The target is intestinal fatty acid-binding protein.

Target sequence (residues cited without a prefix): MAFDGAWKIDRNENYDKFMEKMGINVVKRKLAAHDNLKLIITQEGNKFTVKESSTFRNIEIVFELGVTFNYSLADGTELTGNWNLEGNKLVGKFQRVDNGKELNTVREIIGDEMVQTYVYEGVEAKRIFKKN

Starting antibody Fv (heavy chain H: and light chain L:, each numbered sequentially): VH: QITLKESGPTLVKPTQTLTLTCTVSGFSVANDAVHWIRQPPGKALEWLGVIFKYDIKLYNAAFMSRLTITKDNSKNQVVLTMNNMDPVDTATYYCARTLAQYLAQDYWGQGTLVTVSS VL: DIQMTQSPSSLSASVGDRVTITCKASQDIGKDLAWYQQKPGKAPKLLIYDASKRATGVPDRFSGSGYGTDFTFTISSLQPEDIATYFCQQVWDLPFTFGQGTKLEIK

Modelled complex:
Amino acid sequence: MAFDGAWKIDRNENYDKFMEKMGINVVKRKLAAHDNLKLIITQEGNKFTVKESSTFRNIEIVFELGVTFNYSLADGTELTGNWNLEGNKLVGKFQRVDNGKELNTVREIIGDEMVQTYVYEGVEAKRIFKKN
Amino acid sequence: QITLKESGPTLVKPTQTLTLTCTVSGFSVANDAVHWIRQPPGKALEWLGVIFKYDIKLYNAAFMSRLTITKDNSKNQVVLTMNNMDPVDTATYYCARTLAQYLAQDYWGQGTLVTVSS
Amino acid sequence: DIQMTQSPSSLSASVGDRVTITCKASQDIGKDLAWYQQKPGKAPKLLIYDASKRATGVPDRFSGSGYGTDFTFTISSLQPEDIATYFCQQVWDLPFTFGQGTKLEIK
């Protein structure tokens, strides 16, 4: 499956501004900017298993395409929403539990990289992963 | 269950180096962050620093020039080293686990009183 | 450094009373505030994190609220075992500063 594999964060674009807009504190933004984030993604039909290893935590996230679930971001922001496949893009549509505002995200394979784009309150950021 | 315990000397002389060891059980220092905090007698708690996963270290700038935090994942220990001790550094020293992404301290050691005097 | 100012510095109350302690930050810290209980000769115990969330095993009588610079900690019905000093701590920016504490006594 296109997203399967071990991925390691390579670089970020505008991520500090995105995190600041999200209300993430200075310390967490500094930690996230230098985080050695790794993802292990396995897709089985409509079921995704994502093992996340970061400075903040080691967790396993399991979701099914189109099925609403709850998810806590590494900074503690609680989200509700779902992922869907739209062509070759894994599209996440989420709302923050604390204020109802939308956080939209897209994972896409471009060449040998996985690019995750985030949009929140008009601020766009990217996190770019390479296969490990 | 989760425990942390500070060990090391309780009396040091001015100018000496303090070394304290935090030994933990119930979690791994390889995966979870540990803070050092001190409390001078009758005074407020004072945050010293934290060591995270991947050996990422953050320090209180007031102590940065003489403070080092290291860890030994195999012994499940975190070590505080503070150079050039002064009588004003007399305090109870605590190590404490980070409450995950919230950065507050959910489990604390019992503390060890360190007296700095000639 | 972010200064955390608690009020009052000390307080006497009767069993069953509602107790309120405030903490004021010198700048906006969002919700990045914790409350601790410290009994004489003991380490602090985390009660509240993220301004309003109770830590595991903390009784319902303890609560917190606030955002930005002004925060409130409440004991809805004071119990004899609640005699302690209470501290706030900000975790917004380094160093993670504590308030000076509020000593709570039973009268």

All structures, and all verdicts on whether binding rises, falls or holds, are computed rather than measured.

## Variant 1: H:52, L:32 and L:94

This variant combines H:p.Phe52Met, L:p.Asp32Gly and L:p.Leu94Trp. In the parent sequence, the best design so far, H:Phe52 rests against Leu31 and Thr55, L:Asp32 hydrogen-bonds to Asn25, and L:Leu94 touches Val27. As long as these substitutions are included, the binder is predicted to fall far short of its parent.

No reliable binding pose emerges. Losing a ring and a hydrogen bond while adding bulk beside Val27 could each contribute.

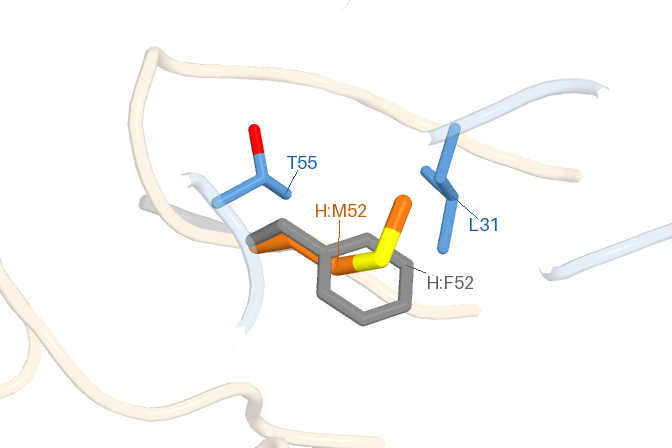
H:p.Phe52Met is overlaid on the parent pose, with the old side chain gray, the new one orange, and target Leu31 and Thr55 blue. In every panel, a dashed line is a polar contact in that particular model; the description keeps to bonds found in a majority of the models.

## Variant 2: H:103

H:p.Leu103Tyr replaces a CDR-H3 leucine lying against the target's helical residues Val27 and Lys28. The predicted binding outlook is strongly negative.

The variant cannot be placed on the target with confidence. The likely inference is that a space suited to leucine cannot accommodate a longer, rigid ring with a polar tip.

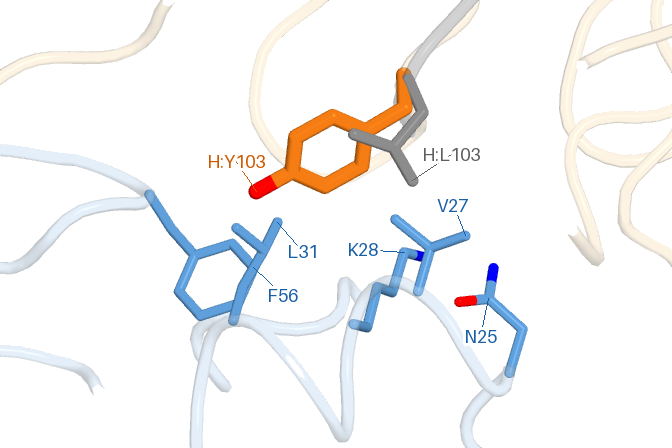
H:p.Leu103Tyr is overlaid on the parent pose among target Asn25, Val27, Lys28, Leu31 and Phe56.

## Variant 3: H:101

The binder is altered by H:p.Gln101Ile, where glutamine contacts Ala74, Asp75 and Gly76 and its backbone hydrogen-bonds to Lys28. The modelled grip stays about as it was, and glutamine is retained.

Isoleucine preserves the backbone bond and trades Gly76 for Phe56, apparently an even exchange.

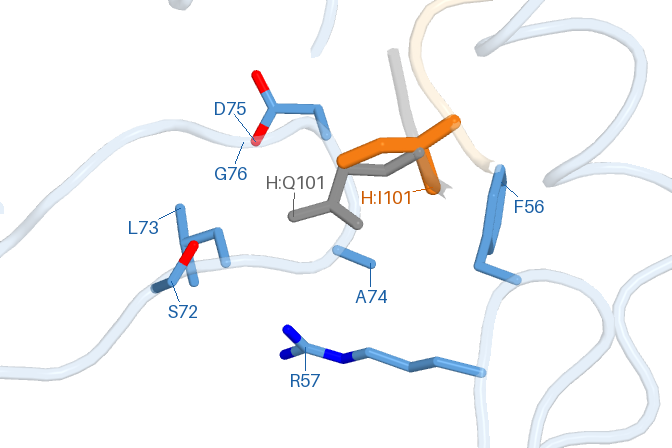
H:p.Gln101Ile is shown with target Phe56, Arg57 and Ser72 through Gly76.

## Variant 4: H:53, H:54 and L:93

H:p.Lys53Val, H:p.Tyr54Phe and L:p.Asp93Ser come together. H:Lys53 hydrogen-bonds to Ser53, Asn58 and the Ser54 backbone and touches Thr55; H:Tyr54 meets Asn36 and Thr55; L:Asp93 meets Val26. Computed against the parent sequence, the outcome is negative for binding.

H:Val53 lies against Ser54 and Thr55, while H:Phe54 contacts Asn36, Ser53 and Ser54. L:Ser93 only grazes Val26 and Val27, and L:Asp32 loses its packing against Asn25. Valine's inability to replace lysine's hydrogen bonds is a plausible cause, though not an isolated one.

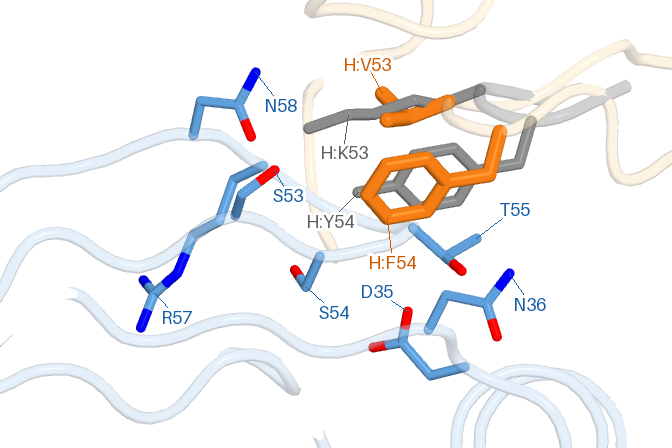
H:p.Lys53Val and H:p.Tyr54Phe appear near target Asn36, Ser53, Ser54, Thr55 and Asn58.

## Variant 5: H:101

H:p.Gln101Tyr puts a ring where glutamine lies along Ala74, Asp75 and Gly76. According to the prediction, the binder is no better or worse at holding the target, and the parent stands.

Tyrosine keeps those contacts and the backbone bond to Lys28. Three quite different residues serve similarly here, probably because that bond needs no particular side chain.

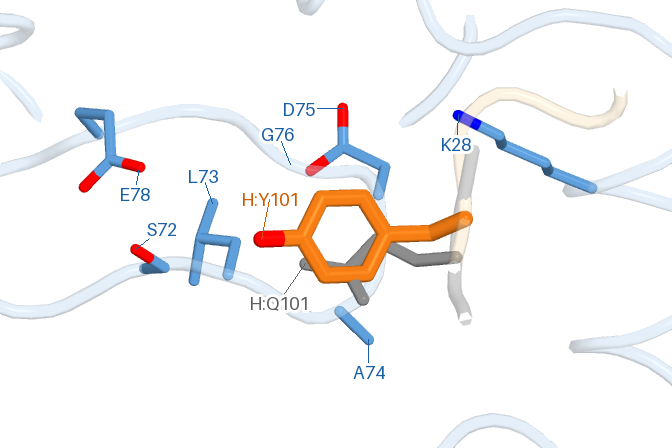
H:p.Gln101Tyr is shown with target Lys28, Ser72 through Gly76, and Glu78.

## Variant 6: H:98, L:93 and L:94

The substitutions are H:p.Thr98Ser, L:p.Asp93Tyr and L:p.Leu94Ile. H:Thr98 has no persistent target contact, whereas L:Asp93 touches Val26 and L:Leu94 touches Val27. Under this combination, predicted affinity moves upward, and the variant becomes the parent sequence.

H:Ser98 remains out of contact, L:Tyr93 keeps Val26, and L:Ile94 merely brushes Val27. Elsewhere, H:Ala100 settles against Phe56, L:Lys31 approaches the like-charged Lys28, and L:Asp32 loses its packing against Asn25. The new Phe56 contact may outweigh these apparent costs, but no single substitution can be credited.

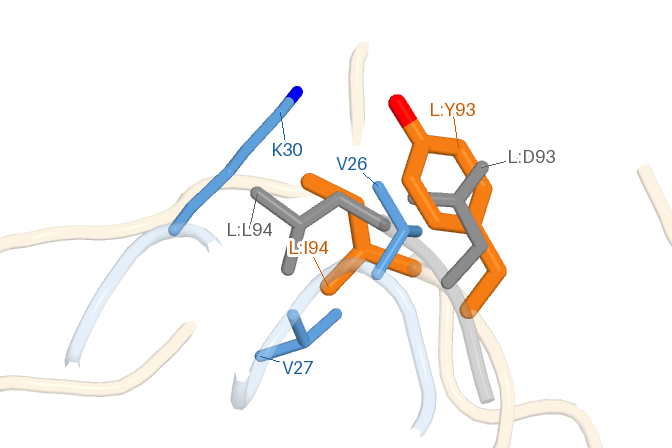
L:p.Asp93Tyr and L:p.Leu94Ile appear beside target Val26, Val27 and Lys30.

## Variant 7: L:94

L:p.Ile94Thr shortens a residue that hardly reaches Val27. With it included, the binder is expected to track the parent sequence closely, so isoleucine stays.

Threonine makes the same glancing contact. So little surface seems to be engaged that added polarity hardly matters.

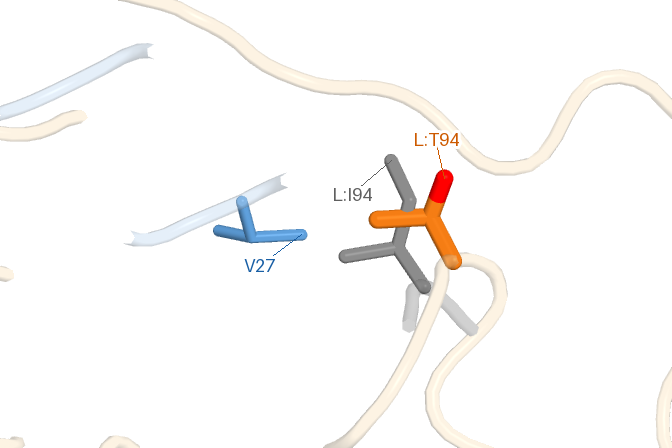
L:p.Ile94Thr is shown with target Val27.

## Variant 8: L:93

L:p.Tyr93Asp restores the starting residue where tyrosine leans on Val26. The computed binding outlook is positive, and aspartate is carried forward alongside H:Ser98 and L:Ile94.

Aspartate still contacts Val26, L:Asp32 regains its packing against Asn25, and L:Trp92 gains contact with Gly23 and Ile24. The smaller residue may let CDR-L3 seat more closely. This suggests that variant 6 owes its advantage to one or both of its other substitutions.

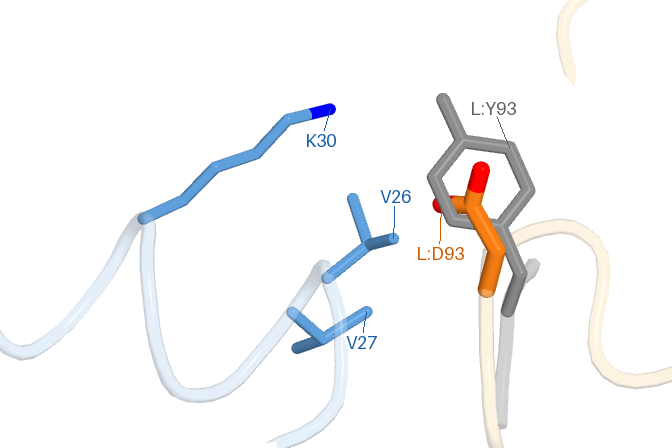
L:p.Tyr93Asp is shown with target Val26, Val27 and Lys30.

## Variant 9: L:91

The binder is altered by L:p.Val91Ser, at a residue whose backbone hydrogen-bonds to Asn25. Its predicted grip is essentially unchanged, and valine remains.

Serine makes the same bond, suggesting that the main chain does the work here.

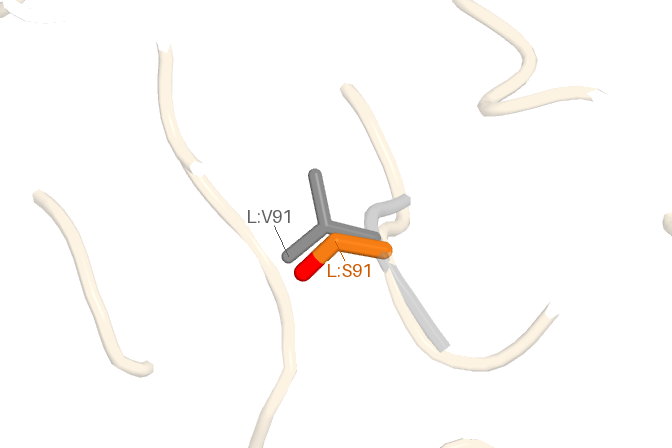
L:p.Val91Ser is shown with no target residue near enough to draw.

## Variant 10: H:54

H:p.Tyr54Phe removes the hydroxyl from a ring resting on Thr55. Computed against the parent sequence, the outcome is flat for binding, and tyrosine is kept.

Phenylalanine also rests on Thr55, so the hydroxyl appears dispensable. Although the background differs, this points toward H:53 or L:93 as the source of the loss in variant 4.

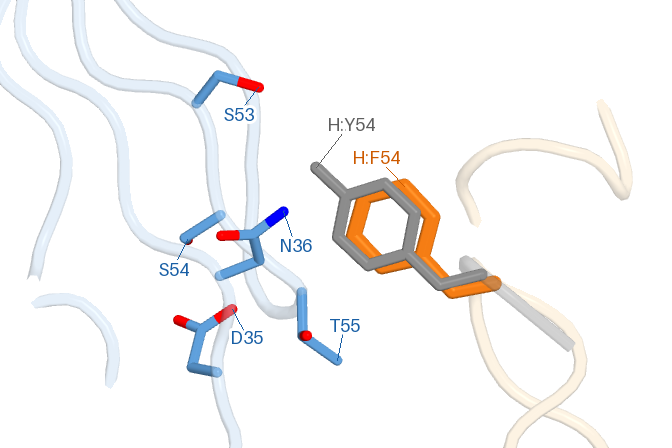
H:p.Tyr54Phe appears with target Asp35, Asn36 and Ser53 through Thr55.

## Variant 11: H:100

H:p.Ala100Gly deletes the methyl group that meets Phe56 in a target loop. According to the prediction, this makes the binder far worse at holding the target.

Glycine has no lasting target contact, and H:Leu58 also loses its packing against Val27. The methyl probably supplies a close hydrophobic fit, and glycine's flexibility may further unsettle CDR-H3.

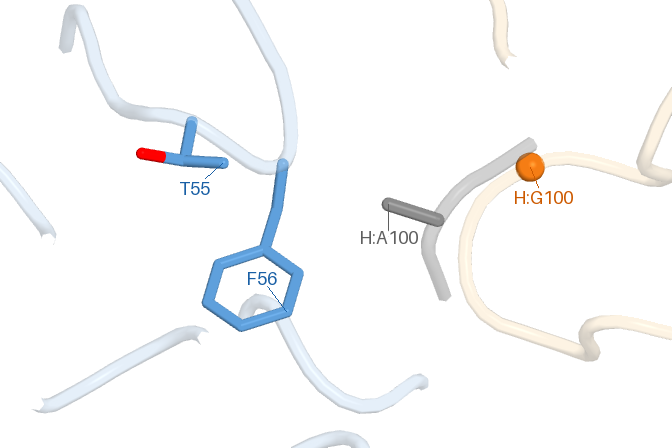
H:p.Ala100Gly is shown with target Thr55 and Phe56.

## Variant 12: H:58, H:100 and L:53

This variant joins H:p.Leu58Ile, H:p.Ala100Ser and L:p.Lys53Gly. H:Leu58 contacts Val27, H:Ala100 contacts Phe56, and L:Lys53 forms a salt bridge with Glu78. Under these substitutions, modelled affinity moves sharply downward.

H:Ile58 scarcely reaches Val27, H:Ser100 still meets Phe56, and L:Gly53 makes no sustained contact. The lost salt bridge, looser packing and a hydroxyl beside a nonpolar ring are all plausible costs, which this variant cannot separate.

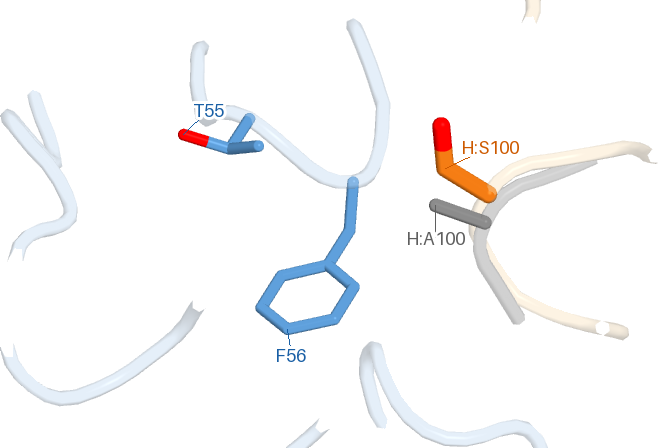
H:p.Ala100Ser is shown with target Thr55 and Phe56.

## Variant 13: H:102

H:p.Tyr102Phe changes a residue that only skims Lys28. As long as it is included, predicted binding stays close to that of the parent sequence, which is retained.

Phenylalanine skims Lys28 too, and the hydroxyl seems to add little at so marginal a contact.

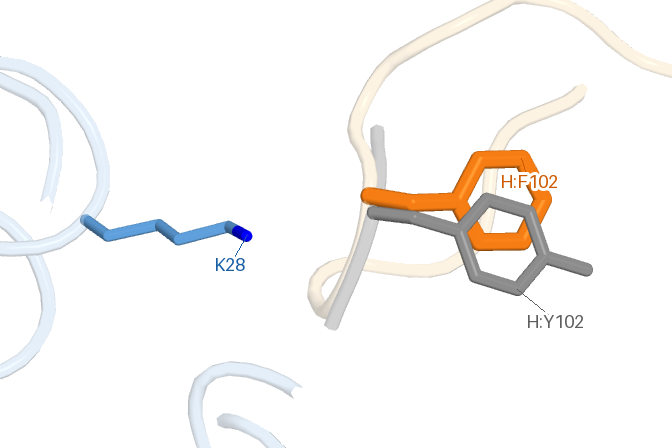
H:p.Tyr102Phe appears beside target Lys28.

## Variant 14: H:98, H:100 and H:102

H:p.Ser98Thr, H:p.Ala100Leu and H:p.Tyr102Arg all fall in CDR-H3. H:Ser98 has no regular target partner, H:Ala100 sits against Phe56, and H:Tyr102 grazes Lys28. The predicted binding outlook is negative, and the parent stands.

H:Thr98 likewise lacks a partner. H:Leu100, despite its size, makes only slight contact with Phe56, H:Arg102 brushes Lys28, and H:Leu58 loses its packing against Val27. Leucine may be too large to seat well and arginine may repel Lys28, although the reversion at H:98 could also matter.

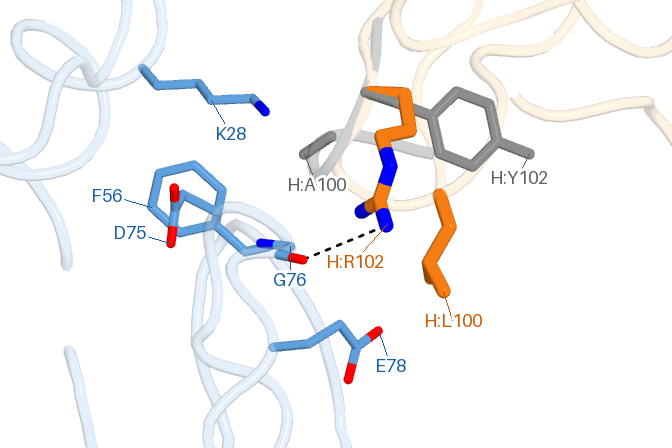
H:p.Ala100Leu and H:p.Tyr102Arg appear near target Lys28, Phe56, Asp75, Gly76 and Glu78, with the parent overlaid on the variant's pose.

## Variant 15: H:99

The binder is altered by H:p.Leu99Thr, at a CDR-H3 position without persistent target contact. Its predicted grip is thereby tightened, and the substitution is kept.

Threonine makes no persistent contact either, so direct contacts do not explain the gain. A smaller, beta-branched residue might favor a loop shape that presents H:Ala100 and H:Gln101 well.

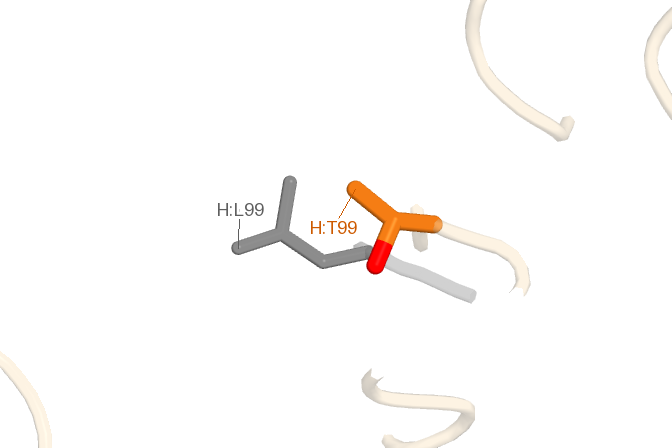
H:p.Leu99Thr is shown with no target residue near enough to draw.

## The resulting design

Variant 15 is the best overall. It carries H:p.Thr98Ser, H:p.Leu99Thr and L:p.Leu94Ile, has a confidently modelled interface, and is predicted to bind far better than the starting design.

Its sequence: VH: QITLKESGPTLVKPTQTLTLTCTVSGFSVANDAVHWIRQPPGKALEWLGVIFKYDIKLYNAAFMSRLTITKDNSKNQVVLTMNNMDPVDTATYYCARSTAQYLAQDYWGQGTLVTVSS VL: DIQMTQSPSSLSASVGDRVTITCKASQDIGKDLAWYQQKPGKAPKLLIYDASKRATGVPDRFSGSGYGTDFTFTISSLQPEDIATYFCQQVWDIPFTFGQGTKLEIK

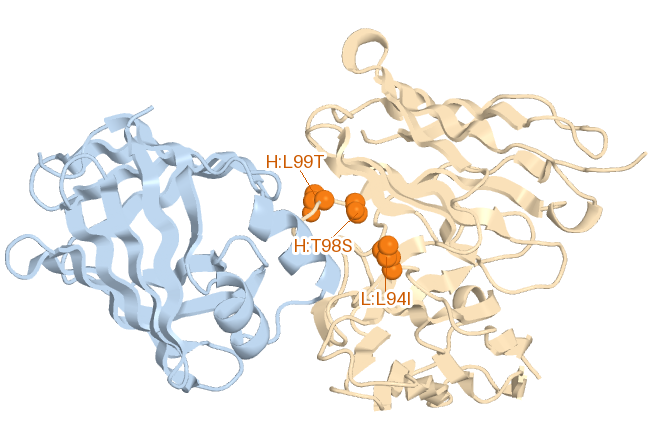
The whole complex shows the target in pale blue and the binder in pale orange, with side chains that differ from the start as orange spheres.

## What the target wants

The predictions favor nonpolar cover for the target helix: H:Leu103 against Val27 and Lys28, H:Leu58 and L:Phe96 against Val27, and H:Phe52 and H:Ile56 against Leu31. L:Trp92 spans Gly23 through Val26, while H:100 is best served by a small hydrophobic side chain, alanine, against Thr55 and Phe56.

Polar side chains complete the modelled interface, with H:Lys53 bonding to Asn58 and the Ser54 backbone, and L:Asp32 to Asn25, though neither is varied alone. H:101, L:91 and L:92 contribute backbone hydrogen bonds. Aspartate is preferred to tyrosine at L:93, and threonine to leucine at the noncontacting H:99. The single substitutions tried at H:54, H:101, H:102, L:91 and L:94 are tolerated without gain.

The predictions argue most clearly against tyrosine at H:103 and glycine at H:100. On the weaker evidence of combined substitutions, they also discourage a bulky or polar H:100, tryptophan at L:94, positive charge near Lys28, and removal of the polar partners of Asn25, Asn58 and Glu78.